# Nanobody design against ribonuclease VapC

Target, VapC from an unclassified Candidatus Micrarchaeota: MDYVDANIIIYAFLDEGAKSEACKRLLTDADLVTSSLSLDEVAYKLFKKVSPAFASTALKILLSSPRLAIVPFQHEHFSVFTELVESGIYPRDAVHAATALKSNCKFIYSEDGDFDRLSIPRKTPW

Starting nanobody: QVQLQESGGGLVQAGGSLRLSCAASGSTISNAFVGWYRQAPGKQREFVAISYSKMAYYAGSVKGRFTISRDNAKNTVYLQMNSLEPEDTAVYYCNVQTLRGEYWGQGTQVTVSA

Predicted structure:
């Protein structure tokens, strides 16, 4: 299982180039994990950049995907999250990192180089 | 300006099948949400199915019976409707959502007789 951050998901819906096509293929072809908080980030960006209707439609598609596990951010994540924040990782990134670690993910799909500070290797779908 | 033309509606007996088509022009659907809604007499328009890339989402009442698909080369989306019930009787509308706007077809009638 690999972790996908919110920005990779956003690229699949918001952009139209080769990067977007790679993100679409990732979401379709891989078994993925993301945080339930990623859905808030996706919804906010699409709501602001496109429309409420577009954001709602994207959420329905993501929630129906059998290959995307949406992990609730729960009490069990907070001890790891707190340690990550103490080490200097930005809290938003620490949510994703804690979820990826507790889910035993092999890779984190993200364009954000801040994840390179984690033991989990980062890559992009492109 | 996206234009949508539905086809494939008609009269069918309960348990039967129909395949609806929606041909899009004026923009490609490869980067769009494409879907189907329906409106029965005296009721509000309701969601049926939506597709993005190879992903699809279905209303609970049609899941397992209806399949949405698309042919990006033909700029066309399809709705395969199996095991039709009289409650599926409605005007079916094609819907396309792009980054520039939302577009609707004029609808095609589906009538399922007992």
């Amino acid at each position: 299982m690999d972790y996908v951050d919110a920005n990779i998901i956003i690229y699949a819906f918001l952009d139209e180039g080769a990067k977007s096509e790679a993100c679409k293929r990732l979401l379709t072809d891989a078994d993925l994990v993301t945080s339930s908080l990623s859905l808030d980030e996706v919804a906010y960006k699409l709501f602001k950049k496109v429309s409420p209707a577009f954001a709602s439609t994207a959420l329905k598609i993501l929630l129906s995907s059998p290959r995307l596990a949406i992990v609730p951010f729960q009490h069990e994540h907070f001890s790891v999250f707190t340690e990550l924040v103490e080490s200097g990782i930005y809290p938003r990134d620490a949510v994703h990192a804690a979820t990826a670690l507790k889910s035993n993910c092999k890779f984190i799909y993200s364009e954000d180089g801040d994840f390179d500070r984690l033991s989990i290797p980062r890559k992009t779908p492109w | 300006q996206v234009q949508l033309q539905e086809s494939g509606g008609g009269l069918v007996q309960a348990g039967g099948s129909l395949r609806l088509s929606c041909a899009a022009s004026g923009s490609t659907i490869s980067n769009a949400f494409v879907g189907w809604y329906r409106q029965a007499p005296g009721k509000q328009r309701e969601f049926v199915a939506i597709s993005y890339s190879k992903m699809a989402y279905y209303a609970g009442s049609v899941k397992g019976r209806f399949t949405i698909s698309r042919d990006n080369a033909k700029n066309t989306v399809y709705l395969q409707m199996n095991s039709l019930e009289p409650e599926d009787t409605a005007v079916y509308y094609c819907n396309v959502q792009t980054l520039r706007g939302e577009y609707w077809g004029q609808g095609t009638q589906v009538t399922v007789s007992a």

Numbering is sequential along each chain, not by an antibody scheme. The site is mostly helical, with a hydrophobic patch formed by target A12, F13, L14, L27, F54, A58 and I61, and polar residues such as E16, K24, D29, T57 and K60 around it. All three nanobody CDRs reach it. The structures and the effects of substitutions come from computation, not experiment.

Candidate 1. Y52W, in CDR2, has a positive predicted effect and becomes the current lead. Tryptophan gives up the tyrosine's hydrogen bond to the target A12 backbone, but still lies against A12, F13 and K24 and also reaches L27 and I61. Nearby, binder K54 gains a salt bridge with target D29. The broader nonpolar coverage probably outweighs the lost bond.

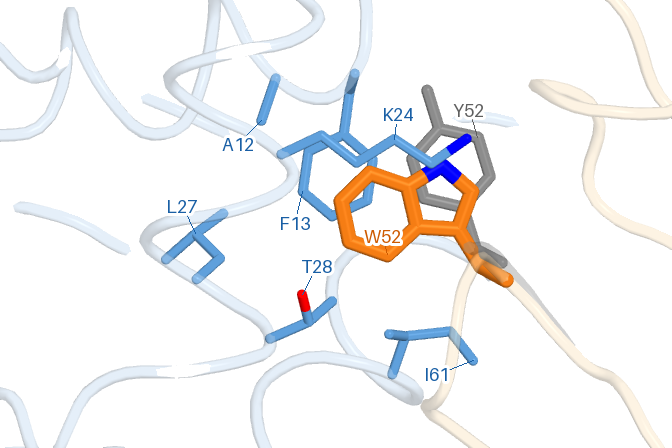
Y52W, with the old side chain in gray, the new one in orange and target residues including A12, F13, K24, L27 and I61 in blue. In every panel, a dashed line is a polar contact in that particular model; a bond that most other predictions lack is treated as absent in the text.

Candidate 2. With F33S, in CDR1, predicted binding is far weaker. The phenyl ring spans target F13, F54, T57, A58 and I61, whereas serine only grazes T57. A small polar side chain likely leaves this hydrophobic pocket unfilled, and the salt bridge to target D29 also disappears.

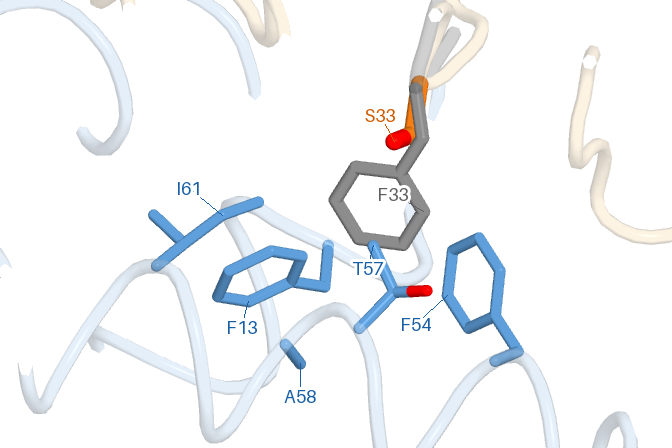
F33S beside target F13, F54, T57, A58 and I61.

Candidate 3. L99P, in CDR3, comes out ahead in the prediction and is carried forward. Proline keeps the leucine's contacts with target L14 and F54 and drops the one with E16. It adds no contact that would explain the gain, though its ring may steady the loop.

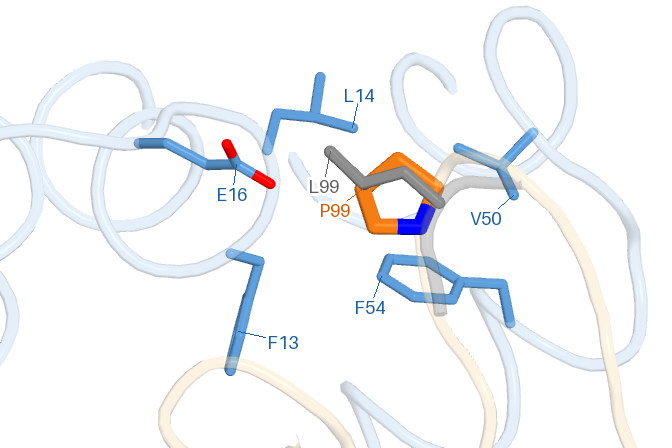
L99P near target L14, E16 and F54.

Candidate 4. W52Y, which returns this CDR2 position to tyrosine, is a poorer predicted binder than the current lead. The hydrogen bond to the target A12 backbone comes back, but nonpolar contact with A12 and L27 goes, as does the hydrogen bond from binder N31 to target K24. Ring area appears to be worth more here than a hydroxyl.

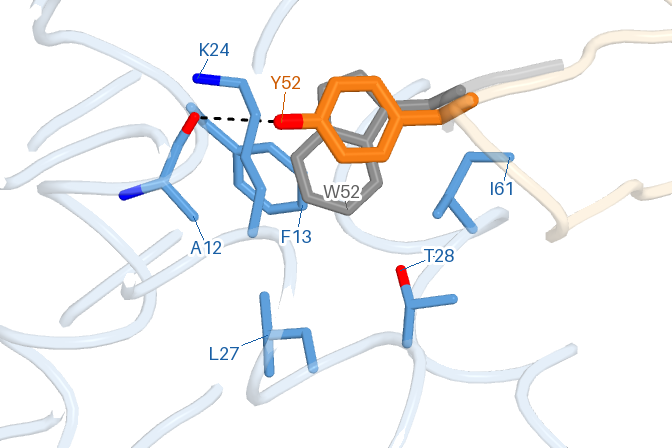
W52Y among target A12, F13, K24, L27 and I61.

Candidate 5. The predicted effect of F33L, in CDR1, is negative. Leucine still meets target F54 and T57 but falls short of F13, A58 and I61. Being hydrophobic is apparently not enough without the reach and flat face of the ring.

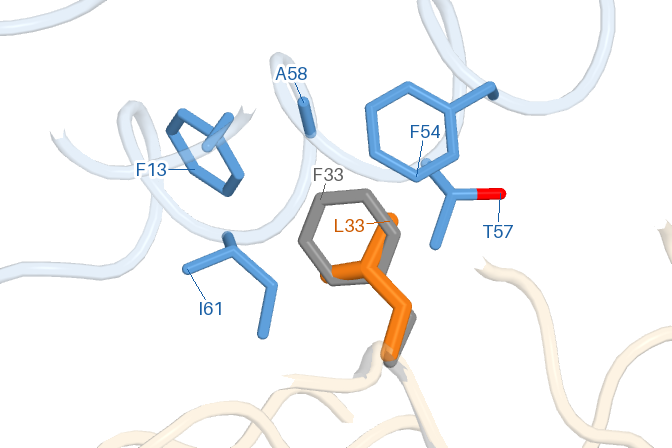
F33L with target F13, F54, T57, A58 and I61.

Candidate 6. W52L, in CDR2, falls far behind in the prediction. Leucine retains target F13 and K24 but loses A12, L27 and I61, and binder K54 no longer pairs with target D29. The predicted order of tryptophan, tyrosine, then leucine suggests that this surface suits a large aromatic group.

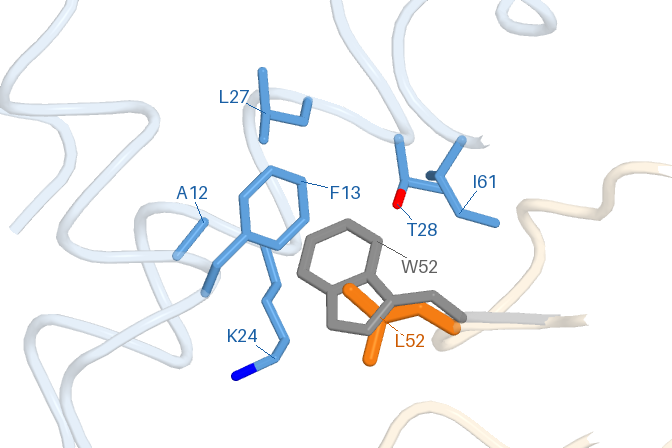
W52L against target A12, F13, K24, L27 and I61.

Candidate 7. Y57A, in CDR2, gives stronger predicted binding and becomes the current lead. The tyrosine rests on target K60 and S64, while alanine touches only K60. The contacts do not account for the improvement, but a bulky ring may fit awkwardly on this polar rim.

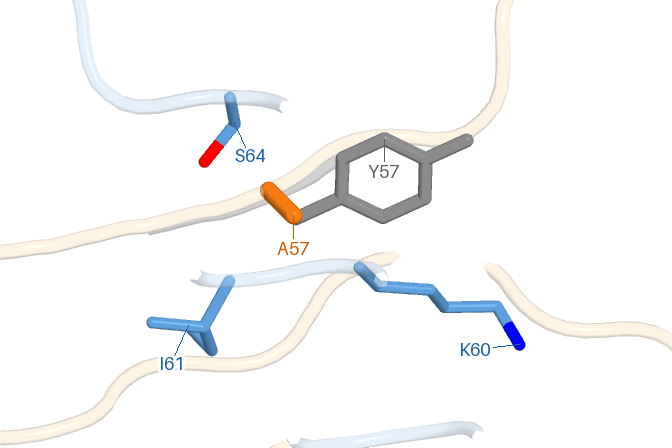
Y57A next to target K60, I61 and S64.

Candidate 8. M55L, in CDR2, leaves predicted binding about the same and is not kept. Leucine meets target T28, I61 and S65 just as methionine does. Either medium-sized nonpolar side chain seems able to cover this spot.

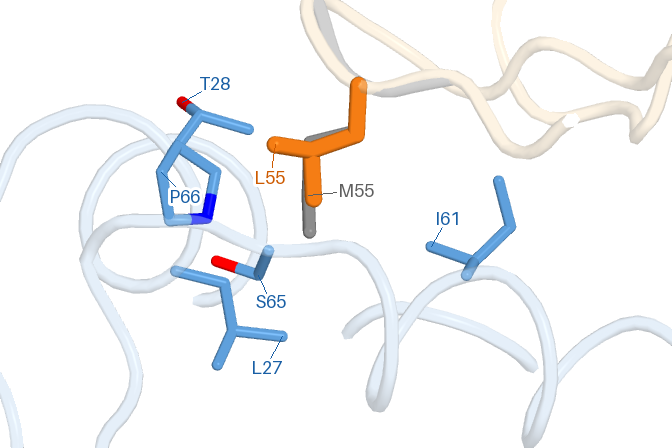
M55L near target T28, I61 and S65.

Candidate 9. F33N, in CDR1, makes a much poorer predicted binder. Asparagine holds on to target T57 alone, abandoning F13, F54, A58 and I61. Binder I50, K54 and A57 pick up contacts, but these probably cannot offset a short polar amide in a nonpolar pocket.

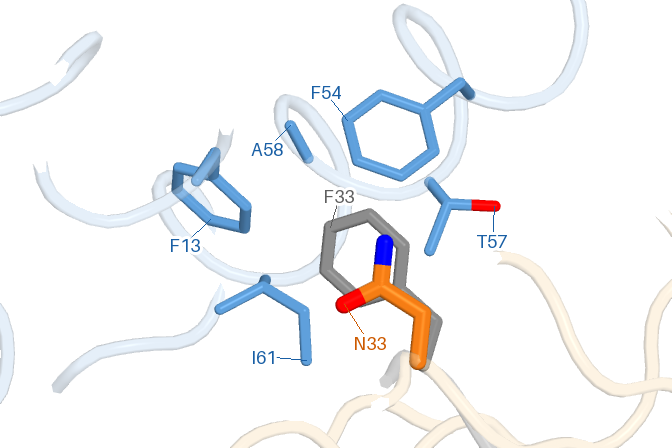
F33N beside target F13, F54, T57, A58 and I61.

Candidate 10. A56V, in CDR2, comes out roughly level in the prediction, so the current lead stands. Both side chains only brush target I61 and S64, and valine's extra carbons find little to cover. Neighbouring binder M55 trades target S65 for L27.

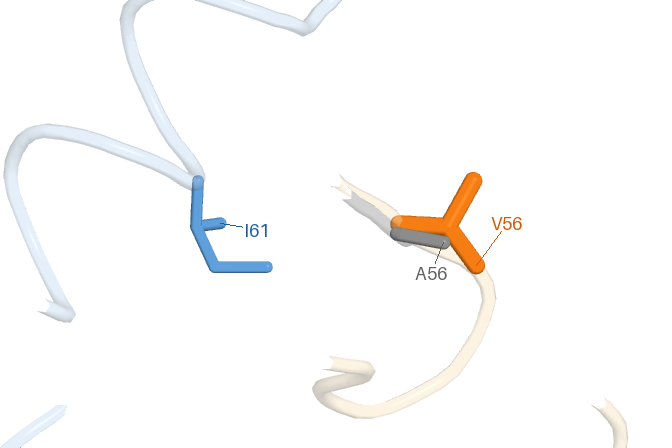
A56V near target I61.

Candidate 11. The predicted effect of R100S, in CDR3, is neutral, and arginine stays. Serine forfeits the salt bridge with target E16 and makes no lasting contact of its own. An ion pair at the edge of an interface competes with water, which may be why it is expendable.

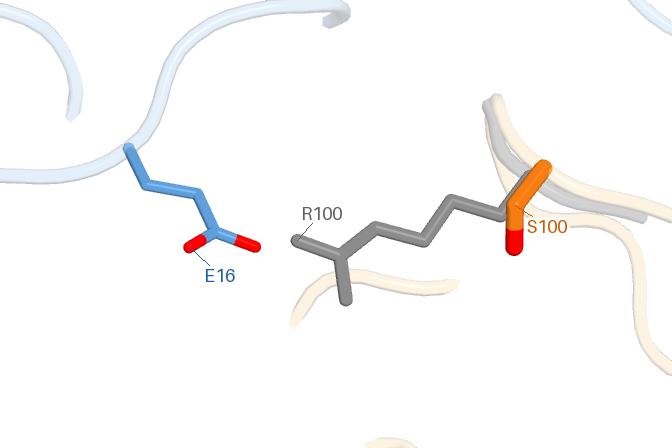
R100S with target E16.

Candidate 12. With I50S, in CDR2, predicted binding is essentially unchanged, and the substitution is not adopted. Isoleucine sits against target T57 and I61, which serine hardly reaches. Binder A57 gains contact with target I61 and may partly compensate, but the contacts do not fully explain the tolerance.

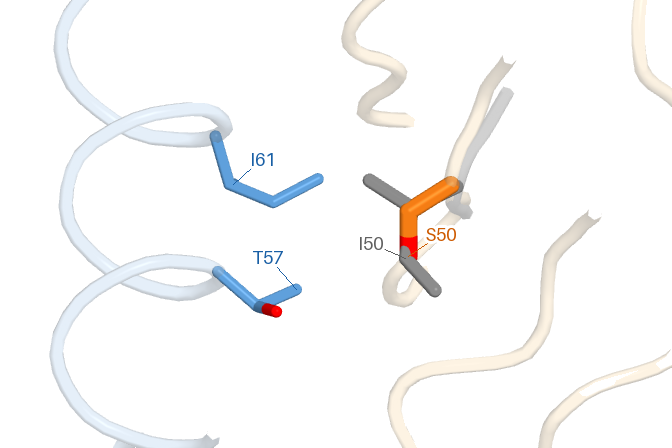
I50S beside target T57 and I61.

Candidate 13. S30G, in CDR1, about matches the current lead in the prediction and is set aside. The backbone hydrogen bond from this position to target K24 is lost, and glycine has no consistent contact. The bond seems to add little, perhaps because the lysine has other partners on the binder.

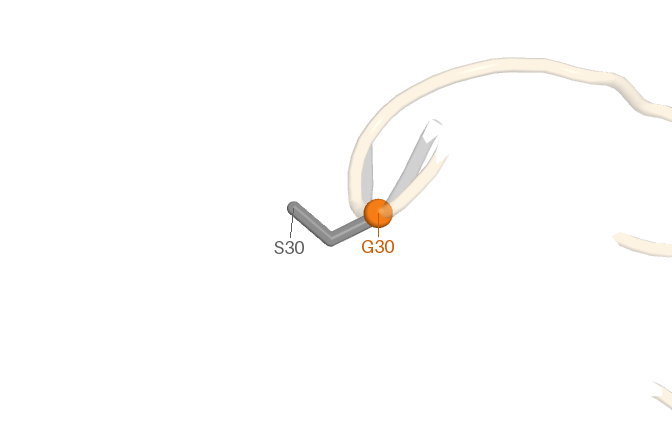
S30G, with no target residue close enough to be drawn.

Candidate 14. V34A, in CDR1, has no appreciable predicted effect, and valine is retained. Neither side chain stays in contact with the target, so trimming it leaves the interface as it was.

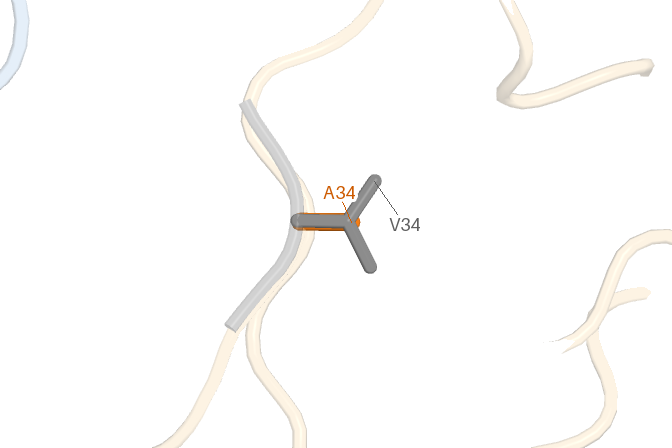
V34A, with no target residue near enough to appear.

Candidate 15. For F33Y, in CDR1, the predicted effect is strongly negative. Tyrosine keeps the contacts with target F13, F54, T57, A58 and I61 and even adds a hydrogen bond to the F54 backbone. However, binder I50, S53 and M55 lose touch with target I61, K24 and S65, respectively. The pocket may be too tight for a hydroxyl, which would be costly to bury and could push the binder out of place.

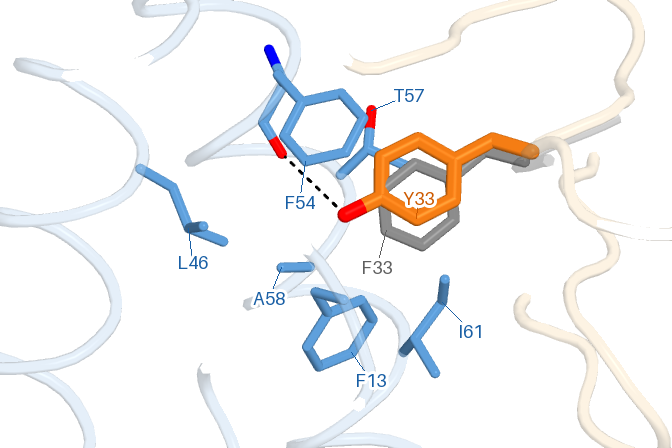
F33Y among target F13, L46, F54, T57, A58 and I61.

Candidate 16. N31S, in CDR1, makes a comparable predicted binder and is not carried forward. Asparagine hydrogen-bonds to target K24, while the shorter serine only skims it. As at binder position 30, a single polar link to this lysine appears dispensable.

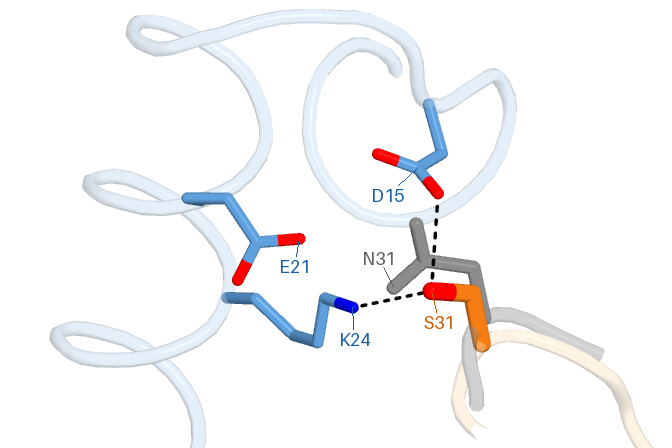
N31S near target D15, E21 and K24.

## Resulting design

The best design overall is candidate 7, which carries Y52W/Y57A/L99P. It comes out far ahead of the starting nanobody in the prediction, and its interface is modelled with confidence.

Final nanobody: QVQLQESGGGLVQAGGSLRLSCAASGSTISNAFVGWYRQAPGKQREFVAISWSKMAAYAGSVKGRFTISRDNAKNTVYLQMNSLEPEDTAVYYCNVQTPRGEYWGQGTQVTVSA

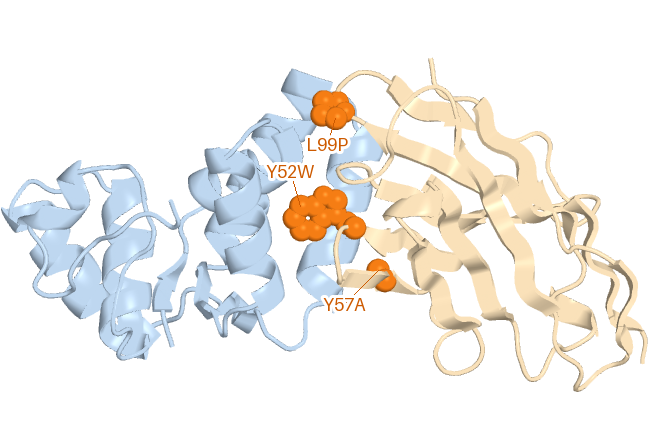
The final complex, with the target in pale blue, the binder in pale orange and the side chains that differ from the start as orange spheres.

## What the target wants

The predictions favor two aromatic anchors on the hydrophobic patch. Binder position 33 calls for phenylalanine, lying among target F13, F54, T57, A58 and I61. Leucine does worse there, and serine, asparagine and tyrosine do far worse. Binder position 52 calls for tryptophan, broad enough to span target A12, F13, K24, L27 and I61.

Around these anchors, the predictions favor compact side chains at two binder positions: proline at 99, against target L14 and F54, and alanine at 57, beside target K60. Binder positions 30, 31, 34, 50, 55, 56 and 100 each tolerate the one substitution tried, so the individual polar links to target K24 and E16 look optional. The changes to avoid are shrinking either anchor, putting a polar group at binder position 33, and trading nonpolar fit for an extra hydrogen bond.